Q: What is the target, and where does the binder sit?

A: It is a bacterial toxin of the BrnT family. The site spans a helix, several strands and nearby loops, and the binder is a helical miniprotein of 94 residues. All structures and binding outcomes here are computed, and none has been measured.

Q: The target sequence is: MTFEEATTIFADELSLTYPDPNSPDEARYLIFGQSSANRFLVVVHTERDDKMRIISARRLTSKERRDYEQLR

The starting binder is: MKELEEKSAKIDELAEKLIDIVNRFESGKISGKEALHELFQIFAKAAKTRIELERIAEKSESEKIKEIARYLVPRALYLESRIQKAGREVAAAQ

Backbone model:
């Protein structure tokens, strides 16, 4: 999966954005949602030099997908 | 109070950037890929602002500051929604 696909996740009207609890020294944010390829992803991004950068993207685990689907 | 004023101004700033991005895409000055990248940038900043406001609404020692933060959260959420819609419209136009 490419970072270009990961970028499309924000446009999912059902996406959820949360602060990353595992990054206390750096503001990181998680977006949970569906990509343009209909994959359920979590995308991690952060602010560097006044730009938001995607630093990782992966498919949701089965548990994460169930939790996300209940919240949406 | 200064922090809340800065966050309110950030919401307004990002809303203006949204309008600019959409106008440049519709006039052909930027590609759909460029527009989506710029929309992601402002979406992420809007979400950051919303999360910061939610923290203030939860943790501030001042009830007046909490009230203002709670008022601003829906405005940031609305901005996020507008950016998301623009993203879908750009993607559909490609």
């Amino acid at each position: 999966m490419t970072f270009e696909e990961a970028t499309t996740i924000f446009a999912d009207e059902l996406s959820l954005t949360y602060p990353d609890p595992n990054s206390p020294d750096e503001a990181r944010y998680l977006i949970f949602g569906q990509s343009s390829a209909n994959r359920f992803l979590v995308v991690v991004h952060t602010e560097r030099d006044d730009k938001m950068r995607i630093i990782s993207a992966r498919r949701l685990t089965s548990k994460e997908r169930r939790d996300y689907e209940q919240l949406r | 109070m200064k922090e809340l004023e800065e966050k309110s101004a950030k919401i307004d700033e990002l809303a203006e950037k949204l309008i600019d991005i959409v106008n440049r895409f519709e006039s052909g000055k930027i590609s759909g890929k460029e527009a989506l990248h710029e929309l992601f940038q402002i979406f992420a900043k809007a979400a950051k602002t919303r999360i910061e406001l939610e923290r203030i609404a939860e943790k501030s020692e001042s009830e007046k500051i909490k009230e203002i933060a709670r008022y601003l959260v829906p405005r940031a959420l609305y901005l996020e929604s507008r950016i998301q819609k623009a993203g879908r419209e750009v993607a559909a136009a490609q």

How do they meet?

A: Through the binder's second and third helices. Its Leu36, Leu39, Phe40, Phe43 and Ile83 gather around target Phe10, while its Phe40, Gln41, Ala44 and Lys45 cover target Met52. Binder Lys33, Lys45, Lys48 and Arg88 form salt bridges with target Glu4, Asp50, Glu47 and Glu13, respectively. Each variant is built on and compared with the template, meaning the best design so far.

Q: What does F40T do?

A: Predicted affinity falls. Binder Phe40, in the second helix, lies against target Thr7, Phe10, His45, Met52 and Ile54. Threonine is probably too small to fill that space, though the variant cannot be placed reliably on the target.

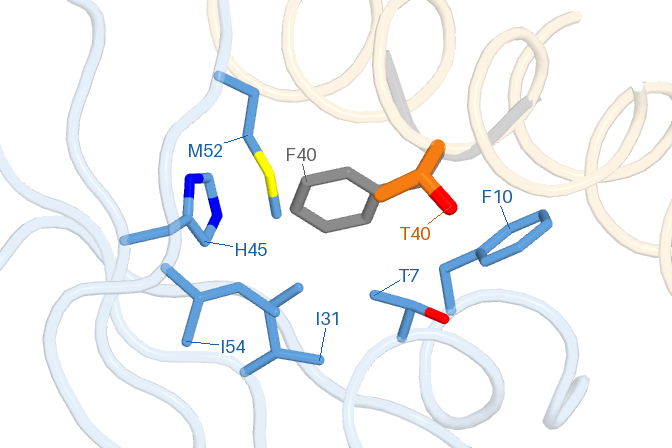
F40T beside target Thr7, Phe10, His45, Met52 and Ile54, with the old side chain gray, the new one orange and target residues blue. The close-ups each come from a single predicted structure, whose polar contacts are dashed; some don't hold up in repeat predictions, and the text doesn't count them.

Q: And I51F+K64E?

A: The modelled interface deteriorates. Binder Ile51, in the second helix, rests on target Tyr18, Pro19 and Tyr29, whereas Lys64, in the third, has no lasting partner. The variant's placement is uncertain, so new contacts cannot show which swap is responsible.

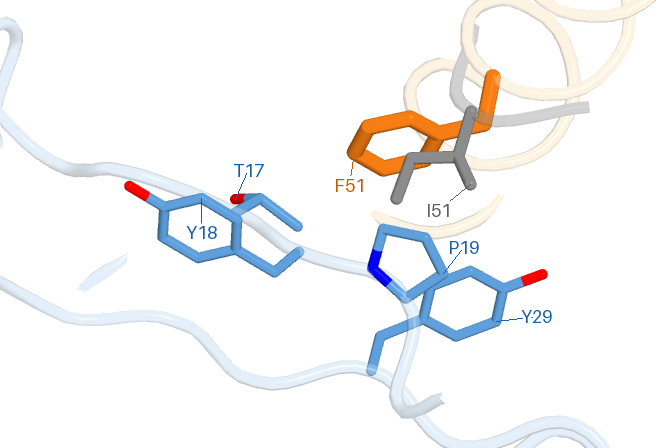
I51F with target Thr17, Tyr18, Pro19 and Tyr29.

Q: How does R55Y+R88I fare?

A: Predicted affinity is about level, so the template stays. Binder Arg55 only grazes target Pro19, and tyrosine finds no stable contact. In the third helix, Ile88 trades arginine's salt bridge to target Glu13 and hydrogen bond to the Ala11 backbone for packing along Ala11, Asp12 and Glu13. Binder Gln84 also loses its hold on target Phe10 and Ala11. The new packing may offset these losses.

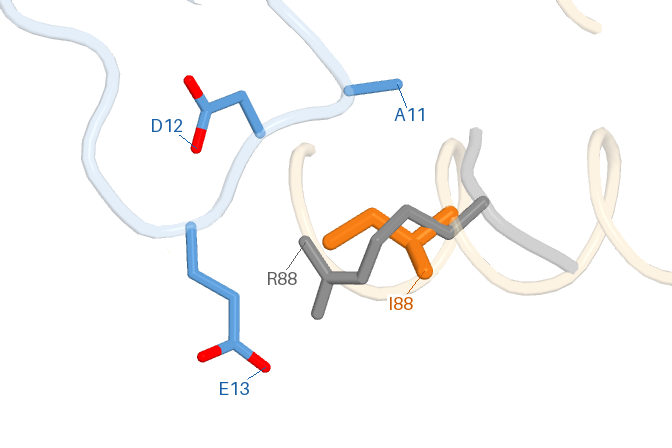
R88I with target Ala11, Asp12 and Glu13.

Q: What about A91L?

A: Predicted affinity rises sharply, and this becomes the template. Binder Ala91, near the end of the third helix, makes no steady contact, but leucine reaches target Thr8 and Ser36. Its longer nonpolar side chain likely extends the buried surface at the edge of the site.

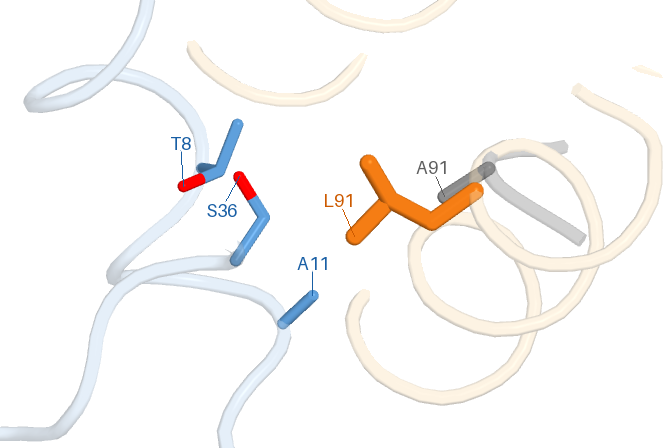
A91L with target Thr8, Ala11 and Ser36.

Q: What comes of A44S?

A: The modelled interface is about as good as before, and alanine stays. Serine, midway along the second helix, keeps the contact with target Met52 and adds packing and a hydrogen bond with target His45. That bond may only repay the cost of taking a hydroxyl out of water.

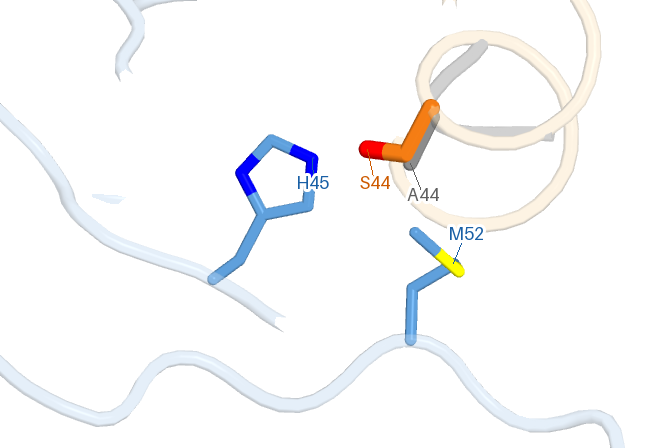
A44S with target His45 and Met52.

Q: And E6R+E80M?

A: The modelled interface improves, and both swaps are carried forward. Neither position, in the first and third helices respectively, engages the target consistently before or after. Elsewhere, binder Arg50 gains a hydrogen bond to the backbone of target Thr17. Removing negative charge might suit this acidic site, but the effect looks indirect and cannot be assigned to either swap.

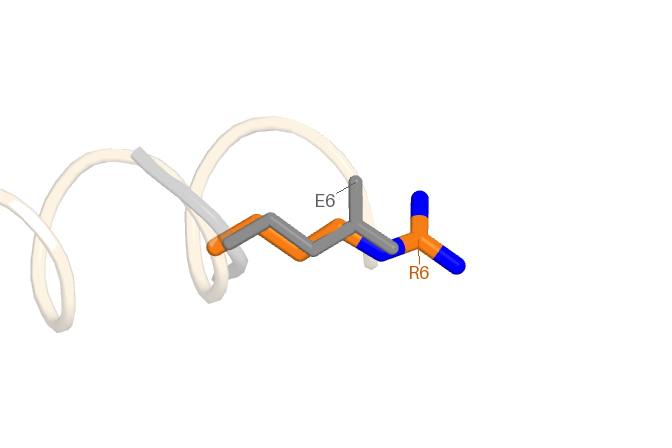
E6R, with no target residue near enough to draw.

Q: What does A44S+L53A give?

A: Little change in predicted affinity, and neither swap is kept. Binder Ser44 again adds a hydrogen bond to target His45, while binder Lys48 loses a contact it has with target Met52 in the template. Position 53, in the second helix, has no regular partner as leucine or alanine.

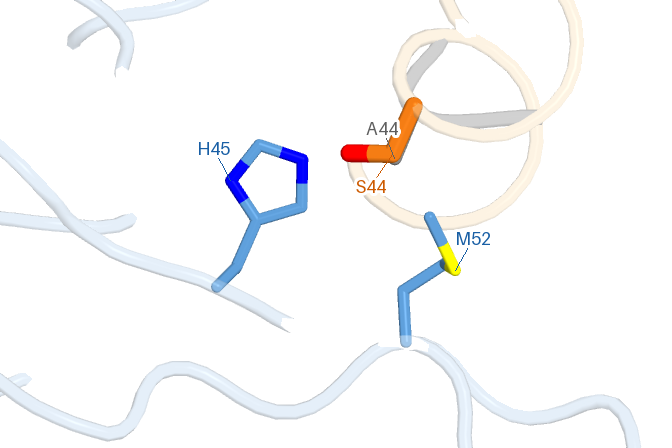
A44S beside target His45 and Met52.

Q: How about H37N+F43V?

A: Predicted affinity falls. In the second helix, residue 37 just brushes target Thr7 either way. Val43 still touches target Phe10, as phenylalanine does, but binder Ile83 loses its contact with that ring. The smaller side chain may loosen the hydrophobic cluster, although H37N could contribute.

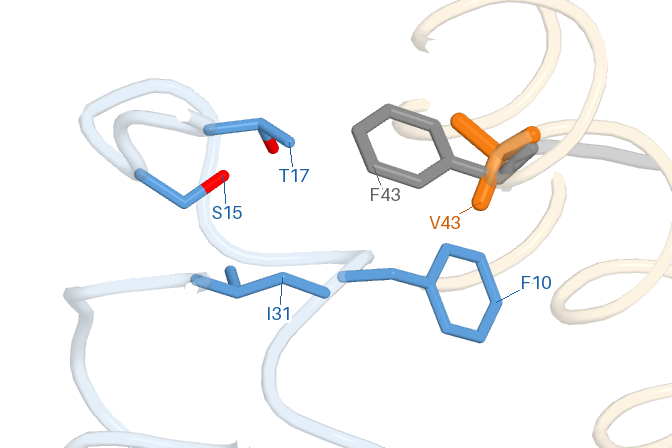
F43V with target Phe10, Ser15, Thr17 and Ile31.

Q: What happens with K33T+I51F?

A: The modelled interface deteriorates. Early in the second helix, Thr33 replaces the salt bridge to target Glu4 with a hydrogen bond. Binder Phe51 keeps isoleucine's partners and adds target Thr17, but binder Ala47 and Arg50 both lose their contacts with Thr17. The ring may crowd them out, which would fit the earlier I51F variant too.

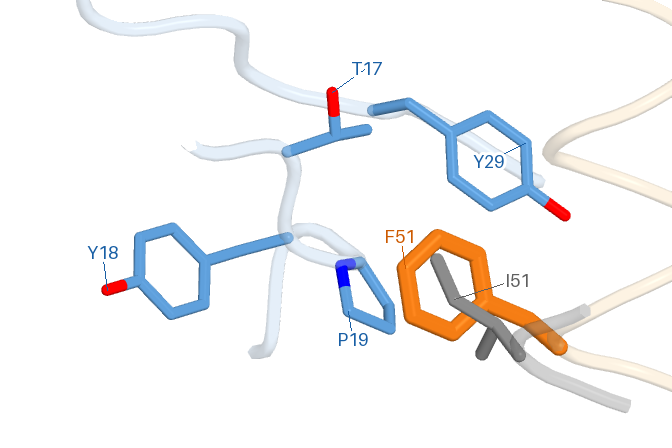
I51F beside target Thr17, Tyr18, Pro19 and Tyr29.

Q: And Q41F?

A: Predicted affinity falls steeply. Binder Gln41, in the second helix, lies against target Met52 and hydrogen bonds to its backbone. Phenylalanine touches target Lys51 and Met52 but cannot make that bond. Binder Phe40 gains target Ile31, while binder Lys48 loses Met52. Extra packing seems a poor substitute for satisfying the strand's backbone.

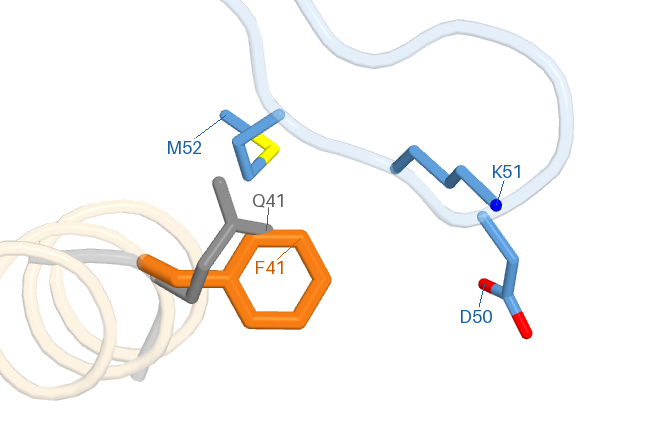
Q41F with target Asp50, Lys51 and Met52.

Q: Where does H37N+F43Y land?

A: Below the template, as predicted affinity falls. Binder residue 37 again only skims target Thr7. Tyr43 keeps the packing on target Phe10 and adds a hydrogen bond to target Thr17, so the contacts do not explain the decline. Burying the hydroxyl may be costly, or H37N, present in both variants at position 43, may be responsible.

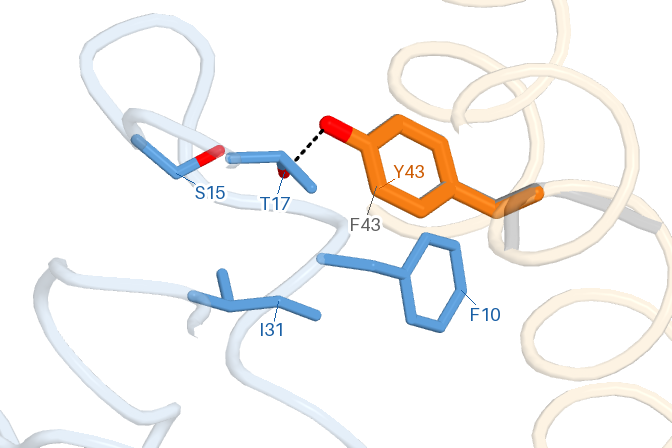
F43Y with target Phe10, Ser15, Thr17 and Ile31.

Q: What does L53A do alone?

A: Predicted affinity holds roughly steady, and the template keeps leucine. Neither side chain has a persistent target contact, consistent with a position outside the interface.

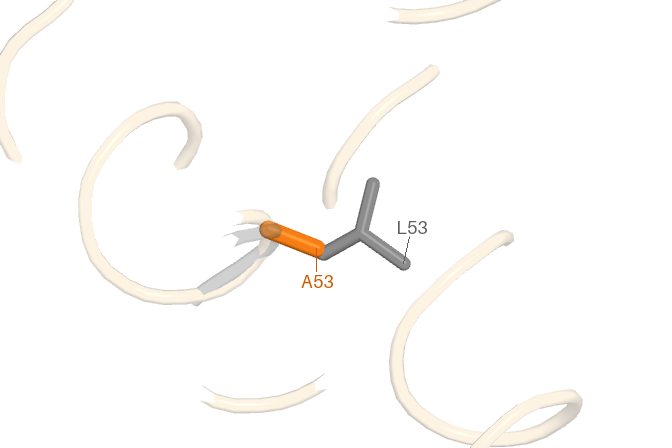
L53A, with no target residue close enough to show.

Q: And A44F+Q84N?

A: The modelled interface deteriorates badly. Binder Phe44 reaches beyond target Met52 to Ile31 and His45, and binder Lys48 loses Met52. In the third helix, Asn84 keeps glutamine's hydrogen bonds to the backbone of target Phe10 and Asp12 and adds another to Ala11, but loses the bond to Ser15. Crowding at 44 and shorter reach at 84 are both plausible causes.

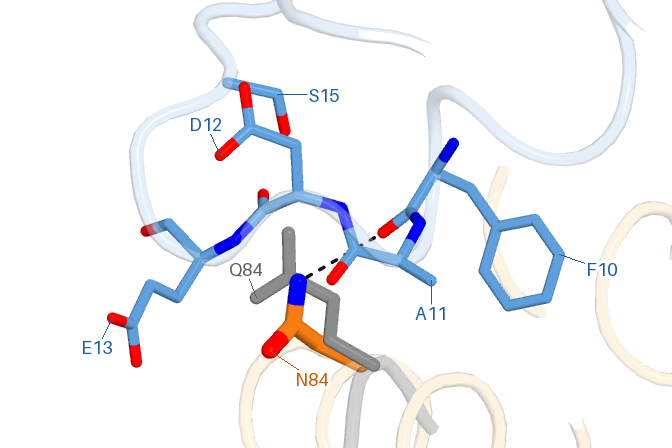
Q84N with target Phe10, Ala11, Asp12, Glu13 and Ser15.

Q: What follows from R50Q+R88H?

A: A large fall in predicted affinity. Gln50, in the second helix, lacks arginine's bond to the target Thr17 backbone. Binder His88 hardly reaches target Ala11 and Glu13, giving up the hydrogen bond and salt bridge, and binder Lys48 loses target Met52. Since the Ile88 variant tolerates losing those bonds, weaker packing at 88 or the loss of Arg50 may matter more.

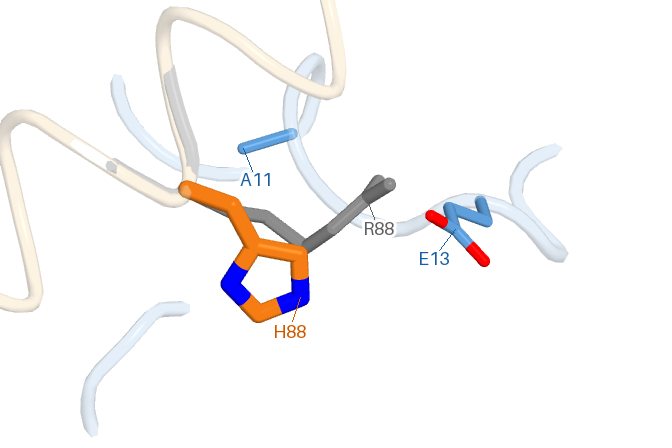
R88H with target Ala11 and Glu13.

Q: How does K45H+L77K compare?

A: Predicted affinity rises, and both swaps join the template. In the second helix, binder His45 keeps lysine's hydrogen bond to the target Asp50 backbone and its contact with Met52, but gives up the salt bridge and packing with Asp50. Position 77, in the third helix, has no steady partner either way. These contacts do not account for the gain, and neither swap can be credited alone.

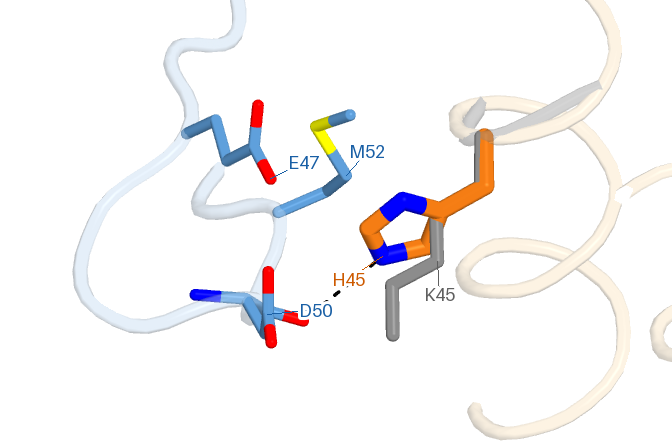
K45H with target Glu47, Asp50 and Met52.

Q: What about K33I?

A: The modelled interface neither improves nor deteriorates appreciably, so lysine stays. Isoleucine loses the salt bridge and scarcely meets target Glu4, but binder His37 gains a hydrogen bond to that glutamate, which may compensate.

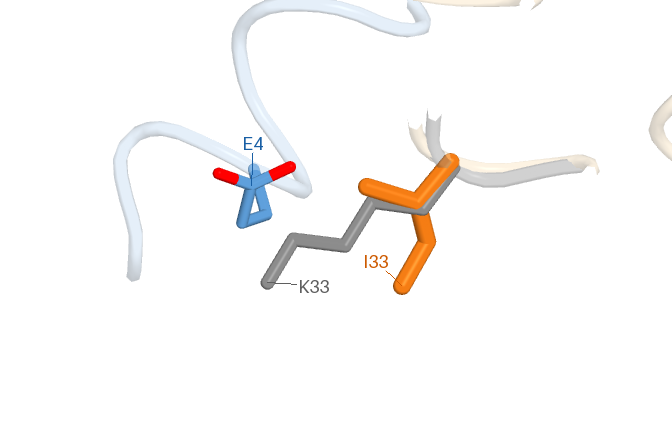
K33I with target Glu4.

Q: And F40L+A44I?

A: Predicted affinity falls a long way. Binder Leu40 keeps phenylalanine's partners except target Met52, while Ile44 spreads from Met52 onto target Tyr29, Ile31 and His45. Binder Phe43 gains target Ile31 and binder His45 gains a hydrogen bond to target Asp50, but binder Lys48 and Leu91 lose target Met52 and Ser36, respectively. Less bulk at 40 and more at 44 may shift how the helices sit.

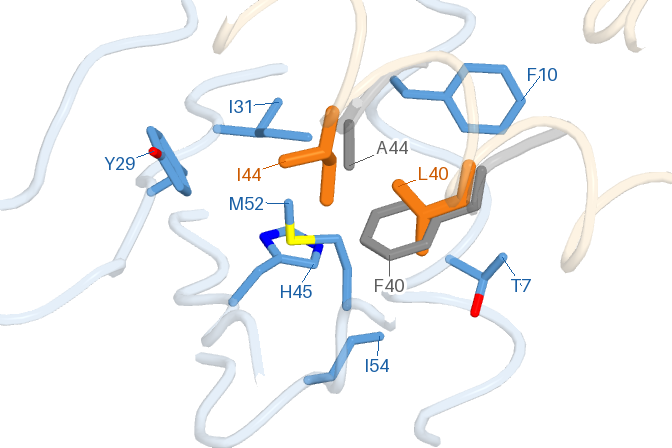
F40L+A44I with target Thr7, Phe10, Tyr29, Ile31, His45, Met52 and Ile54.

Q: What does L39I+F43E do?

A: The modelled interface deteriorates severely. Both second-helix positions still touch target Phe10, but binder Ile83 no longer does, and binder Gln84 loses its hydrogen bonds to target Asp12 and Ser15. A carboxylate in a hydrophobic cluster is the likelier cause, though L39I is not tested separately.

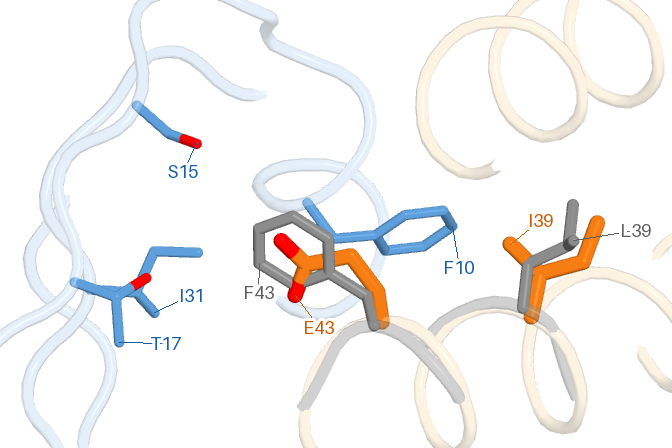
L39I+F43E with target Phe10, Ser15, Thr17 and Ile31.

Q: Which design is best overall?

A: The one carrying A91L+E6R+E80M+K45H+L77K. Its predicted affinity is far above the starting binder's, and its interface is modelled with confidence.

Its sequence is: MKELERKSAKIDELAEKLIDIVNRFESGKISGKEALHELFQIFAHAAKTRIELERIAEKSESEKIKEIARYLVPRAKYLMSRIQKAGREVLAAQ

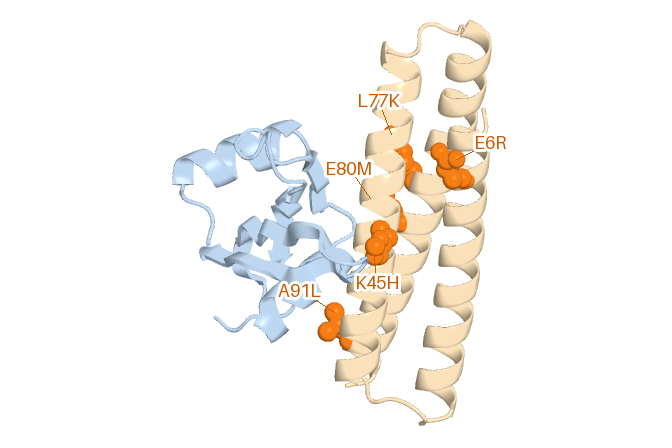
The whole final complex, with the target pale blue, the binder pale orange and side chains that differ from the start as orange spheres.

Q: What does this target want from a binder?

A: The predictions favor a hydrophobic center around target Phe10, made of binder Leu36, Leu39, Phe40, Phe43 and Ile83, with Leu91 extending the packing to target Thr8 and Ser36. They favor a small side chain at binder position 44, and Ile51 against target Tyr18, Pro19 and Tyr29.

Around that center, they favor polar side chains that reach the target's backbone: binder Gln41 to Met52, His45 to Asp50, Arg50 to Thr17, and Gln84 to Phe10 and Asp12. Salt bridges from binder positions 33, 45 and 88 appear replaceable, though 88 seems to need a side chain that stays in contact. Binder Arg6, Lys77 and Met80 accompany gains without a clear interface role.

Single swaps argue against threonine at 40 and phenylalanine at 41. Paired swaps argue, less directly, against bulk at 44, a ring at 51, shorter side chains at 50 and 84, and replacing Phe43, especially with an acid.